User: An arginine on one of the target's strands lies against the binder's backbone. The target is a bacterial DUF3224 domain-containing protein: MFANGTFKVDLTPQQDAACPAGRMLINKIYLGDIQGQGSGQMISKRLDNGVAVYYAIEEFLGSVKGKNGGFTLVHQGYMSKDSQSLEISILEGSGNGELQAISGTMRIIQDANGHSYELSFKL
The starting binder is an 89-residue minibinder: SRIVERVFRKLKERYSDEELEEFMKYYGNNPDPSFMVNLNKPKPSVPEEYRKVFEEIFEDMRSLSFEEVYILLKKLKRYLERRRRERSQ

A model of the two together, with the target as the first chain:
Amino acid sequence: MFANGTFKVDLTPQQDAACPAGRMLINKIYLGDIQGQGSGQMISKRLDNGVAVYYAIEEFLGSVKGKNGGFTLVHQGYMSKDSQSLEISILEGSGNGELQAISGTMRIIQDANGHSYELSFKL
Amino acid sequence: SRIVERVFRKLKERYSDEELEEFMKYYGNNPDPSFMVNLNKPKPSVPEEYRKVFEEIFEDMRSLSFEEVYILLKKLKRYLERRRRERSQ
């Protein structure tokens, strides 16, 4: 099954003396087939040679195609000069409410018009 | 921070407002964590005449952390908004 739409995001950089990697808070508003809010954190590292990585845990609360509940998204992004990858998946077992059995992956499309998502999921 | 201010000044000196506006369409407007994976190579959707400029901007930002890039993009957004208002007056 697929859920498509757009989202708005706000990032809040954190200055955290105990954290050597960069840290930012994530707040998202999902529109379209997914409606609700995501909140979470990311940590990241960039090297001068063009290598970078980020990880995030994002908690969703709202609806997916009219089914109410929540779940956890896990992000892993990697960048080098020659390659890049981004994996965003539902942490299996994290679903609640009508989304209790949810599993899947999310793709993000960013262009001049903004941010779009496609969630490929099962219930 | 000192490094963000230095890079900001460098970008204003090296690139036109038009070039920076085009960059901000793809990378500066409501940036998501996923944009971090696109800071080495222009997206396929970037017009061909801007691809080399974007590569140069990426190089100019290489010493910045993701947090510093985010702060820089907010500074650029304000700068370009002010420049647009000045042109319309």
What does that arginine offer?

Reply: Target R46 has a charged, hydrogen-bonding tip on a long stem that nonpolar groups can rest against. None of these binders has been made or assayed, so every structure and binding effect is a prediction.

User: Binder F35 grazes target Q110, and binder L64 hydrogen-bonds to target R46 through its backbone. Does F35→V + L64→M lose affinity?

Reply: No, predicted affinity is about the same, and the starting design remains the current lead. V35 meets target Q110 and H115, while M64 keeps the backbone bond, which needs no particular side chain.

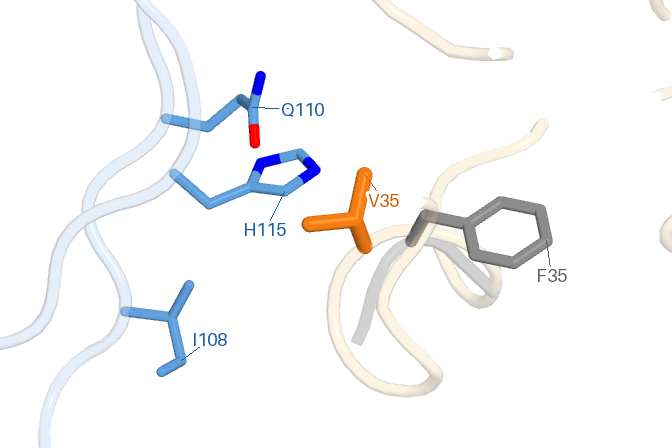
F35→V beside target I108, Q110 and H115, with the old side chain gray, the new one orange and target residues blue. Throughout, dashed lines are the polar contacts of just the one model drawn; the text counts only contacts that most of the models share.

User: Binder K41, in a loop, has no steady target contact. Is K41→N worth pursuing?

Reply: No, it is predicted to bind worse. The mutant cannot be placed reliably, so contacts offer no explanation, though lysine's length or charge may matter.

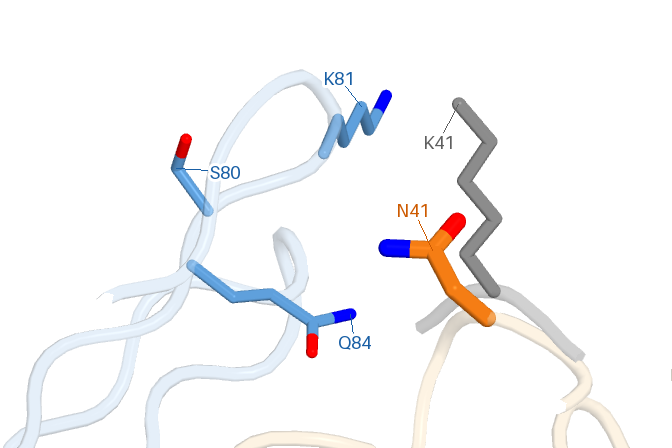
K41→N with target S80, K81 and Q84.

User: Binder L39 rests on target M79. Tell me whether L39→K binds better or worse than the current lead.

Reply: Far worse, by prediction, and with no trustworthy binding mode. A positive charge probably suits neither the nonpolar methionine nor the nearby target R46.

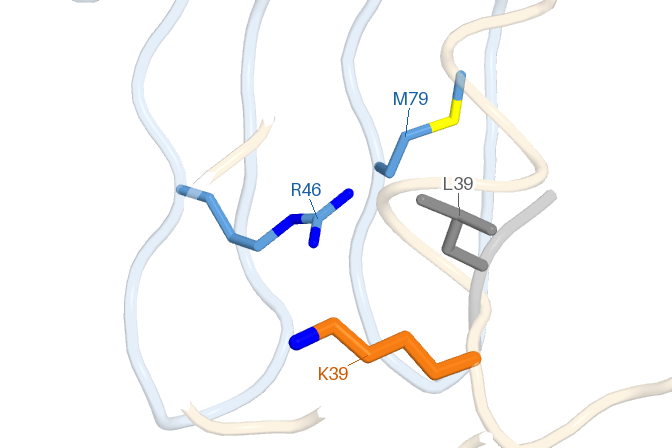
L39→K with target R46 and M79.

User: Back to binder F35 and its light touch on target Q110. Does F35→V alone lose affinity?

Reply: No, modelled affinity is roughly preserved, and the lead stands. V35 sits against Q110, suggesting that the aromatic ring is dispensable.

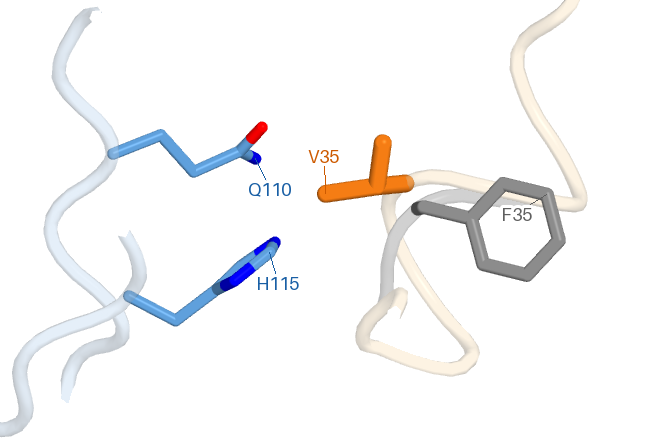
F35→V with target Q110 and H115.

User: Binder V37, in helix 3, contacts target Y54 and G77. Is V37→L worth pursuing?

Reply: Yes, it is predicted to bind better and becomes the current lead. L37 keeps target G77 and reaches Q84 and L86. Glycine leaves room on the strand's surface, which the longer leucine probably fills better.

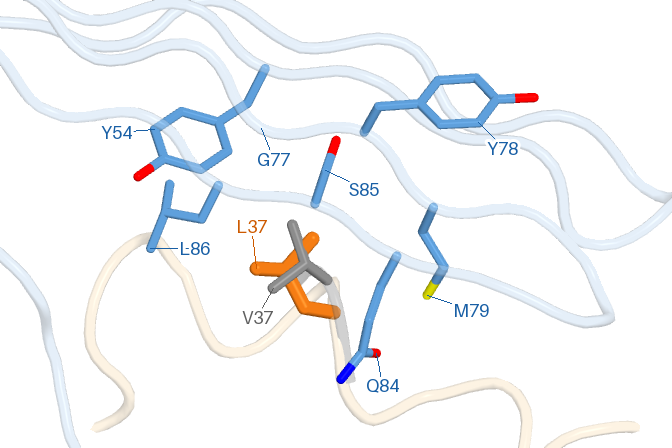
V37→L with target Y54, G77, M79, Q84 and L86.

User: Binder L64 makes that backbone bond to target R46. Does L64→E leave binding better or worse?

Reply: Far worse in the prediction, so it is dropped. No dependable pose emerges. Since methionine was tolerated, the position may need a nonpolar side chain, even with an arginine nearby.

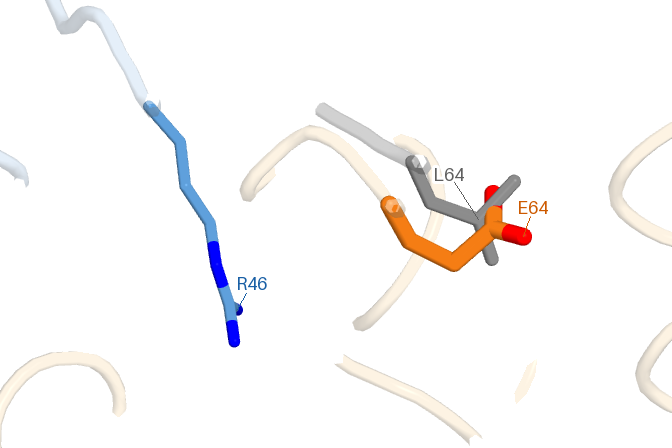
L64→E with target R46.

User: Binder F35 skims target L11 and Q110, and binder V69 skims target R46. Does F35→T + V69→L lose affinity?

Reply: No, it gains predicted affinity, and both mutations join the lead. T35 hydrogen-bonds to target Q110, and L69 lies against R46. A hydroxyl suits an amide and leucine suits arginine's stem, but either mutation could account for the gain.

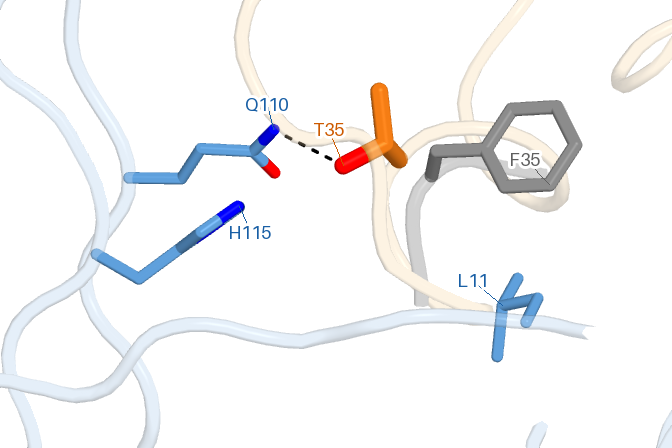
F35→T with target L11, Q110 and H115.

User: Binder N29 brushes target A112 and H115, while binder D32 contacts target F7, V9 and H115. Is N29→S + D32→I worth pursuing?

Reply: No, computed binding is worse. I32 keeps the same partners and S29 only brushes A112, but binder N30 loses its hold on target K8 and V9. Either mutation might unsettle this loop.

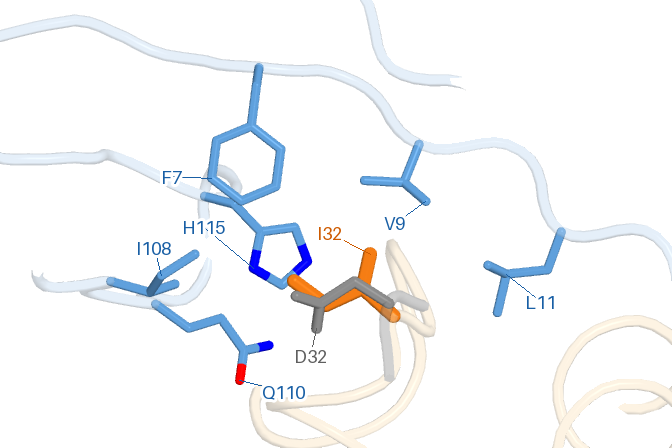
D32→I with target F7, V9 and H115.

User: Binder K41 still lacks a steady partner. Tell me whether K41→R binds better or worse.

Reply: Better, as modelled, making it the current lead. R41 hydrogen-bonds to the backbone of target S80 and K81. Arginine's long, forked side chain probably secures a loop that lysine holds poorly and asparagine is too short to reach.

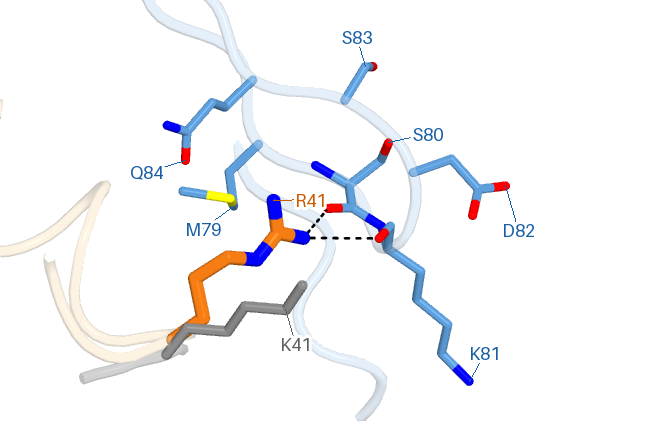
K41→R with target S80, K81 and D82.

User: Binder R62 contacts target D48 and bonds through its backbone to target R46, whose like charge is close. Does R62→S lose affinity?

Reply: Yes, predicted affinity falls. S62 only grazes target R46, L47 and D48. Arginine's reach toward the acidic D48 apparently outweighs any repulsion.

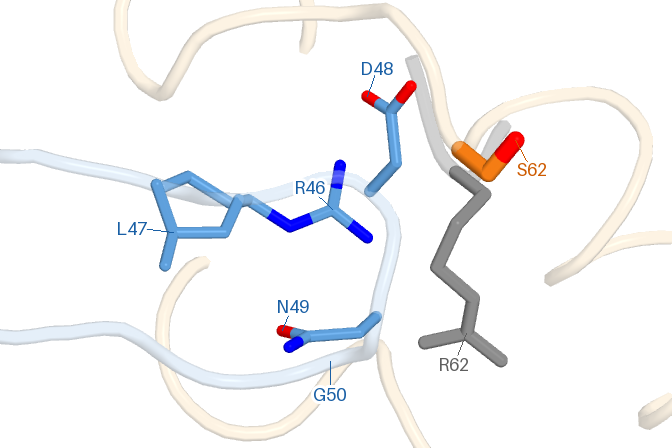
R62→S with target R46, L47 and D48.

User: Binder R2 has no steady target contact, and binder N29 lightly touches the target from A112 to H115. Is R2→S + N29→D worth pursuing?

Reply: No, it is expected to bind worse. S2 also finds no partner, and D29 merely brushes target H115. Both mutations make the binder more negative, but these faint contacts do not explain the loss.

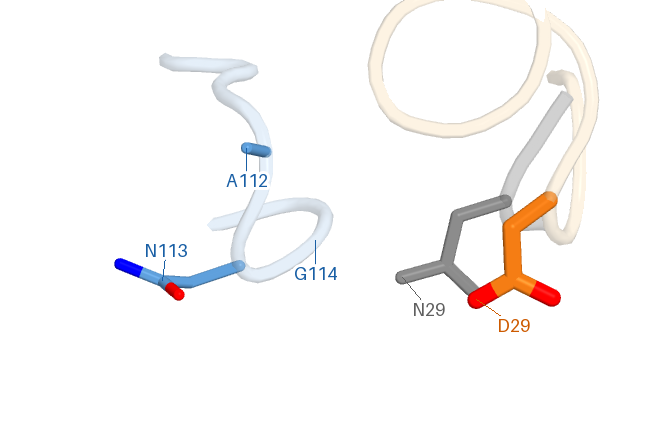
N29→D with target A112, N113 and G114.

User: In the current lead, binder L64 retains its backbone bond to target R46. Is L64→E better or worse in this background?

Reply: Again predicted to be far worse. E64 keeps that bond, although binder L39 loses its own backbone bond to R46. Leucine may support the binder's local fold in a way that a carboxylate cannot.

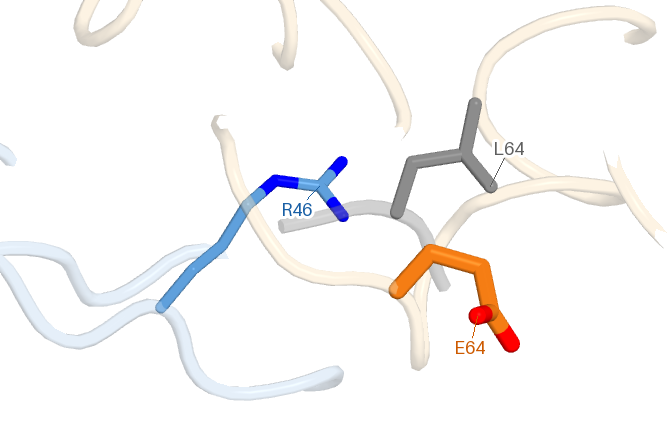
L64→E with target R46.

User: Binder R62 lies by target R46 and D48, and binder F66 covers target M42, S44, R46, A52 and Y54. Does R62→L + F66→W lose affinity?

Reply: Yes, the predicted loss is large. L62 makes only glancing contacts, and W66 keeps just S44 and A52. Tryptophan may fit this patch poorly, but replacing R62 was already costly with serine, so the blame cannot be apportioned.

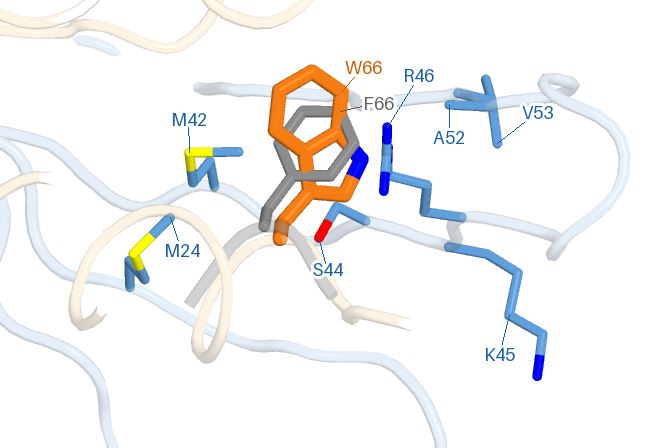
F66→W with target M42, S44, R46 and A52.

User: Binder N30 hydrogen-bonds to the backbone of target F7 and V9, and binder K43 to target Q110. Is N30→S + K43→P worth pursuing?

Reply: No, modelled binding is worse. Both positions lose their hydrogen bonds and keep only faint contact. Serine is probably too short to bridge to the strand, and proline has no hydrogen-bond donor, so either could be responsible.

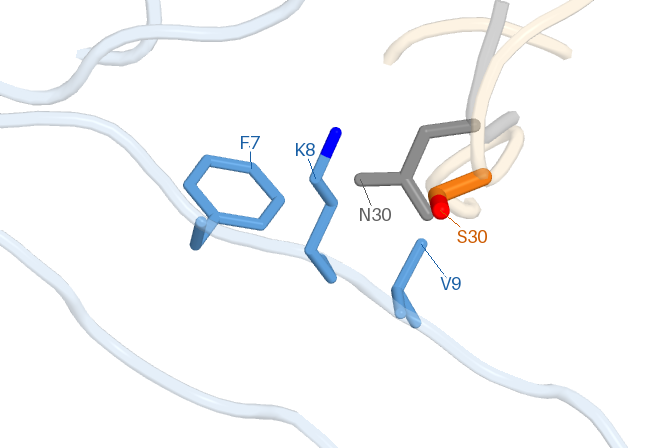
N30→S with target F7, K8 and V9.

User: Binder L37 now spans target A52, Y54, G77, Y78 and M79, while binder S45 has no steady contact. Does L37→V + S45→A bind better or worse?

Reply: Far worse, by prediction. V37 retreats to Y54 and G77, and A45 gains no partner. That fits the earlier preference for leucine, though S45→A may contribute.

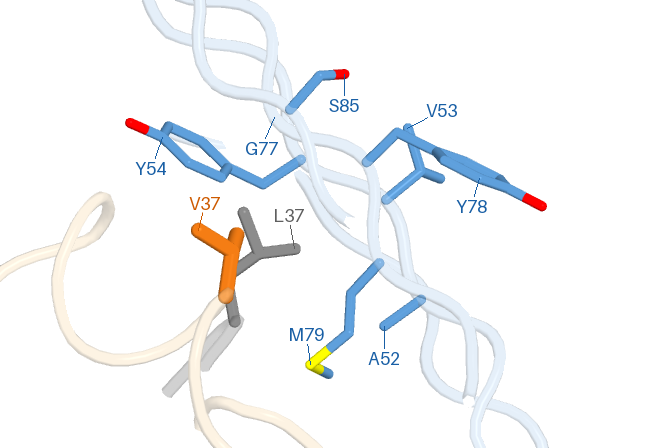
L37→V with target A52, Y54, G77, Y78 and M79.

User: Binder M36 grazes target L11, M24 and R46, and binder K43 hydrogen-bonds to target Q110. Does M36→L + K43→N lose affinity?

Reply: No, computed affinity rises, and this mutant becomes the lead. L36 still only skims L11 and M24, while N43 bonds to the backbone of Q110. A compact amide may suit that backbone, but neither mutation is seen alone.

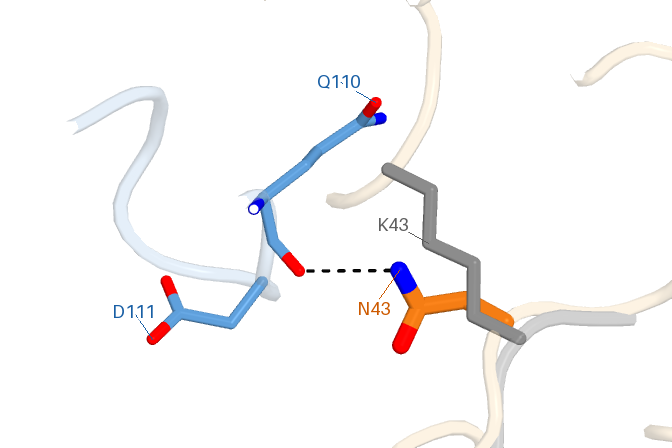
K43→N with target Q110 and D111.

User: Which design is best overall?

Reply: That one, carrying F35→T + M36→L + V37→L + K41→R + K43→N + V69→L. It is predicted to bind far better than the start, with a confidently modelled interface.
Its sequence is: SRIVERVFRKLKERYSDEELEEFMKYYGNNPDPSTLLNLNRPNPSVPEEYRKVFEEIFEDMRSLSFEELYILLKKLKRYLERRRRERSQ

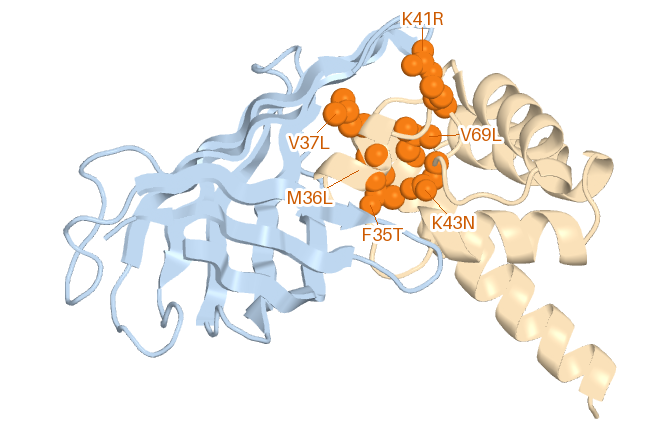
The final complex, with the target pale blue, the binder pale orange and side chains that differ from the start as orange spheres.

User: What does this target want from a binder?

Reply: The predictions favor nonpolar cover over its strands: binder L37 over target Y54, G77 and M79, binder F66 over target M42, S44 and A52, and binder L69 against target R46. That arginine also bonds to the binder's backbone at 39, 61, 62 and 64. Binder P33, E67 and Y70 cover the stretch around target L11, P13 and M24, though no mutant probes them.

At the edges, they favor polar side chains: binder R41 and N30 for target backbone at K81 and at F7 and V9, binder R62 near target D48, and binder T35 and N43 by target Q110. The evidence for N30, T35, N43, F66 and L69 comes only from paired mutations.

They disfavor lysine at binder 39, glutamate at 64, and short replacements at 37, 41 and 62. Less certainly, they argue against tryptophan at 66, proline at 43 and changes to the loop at 29, 30 and 32.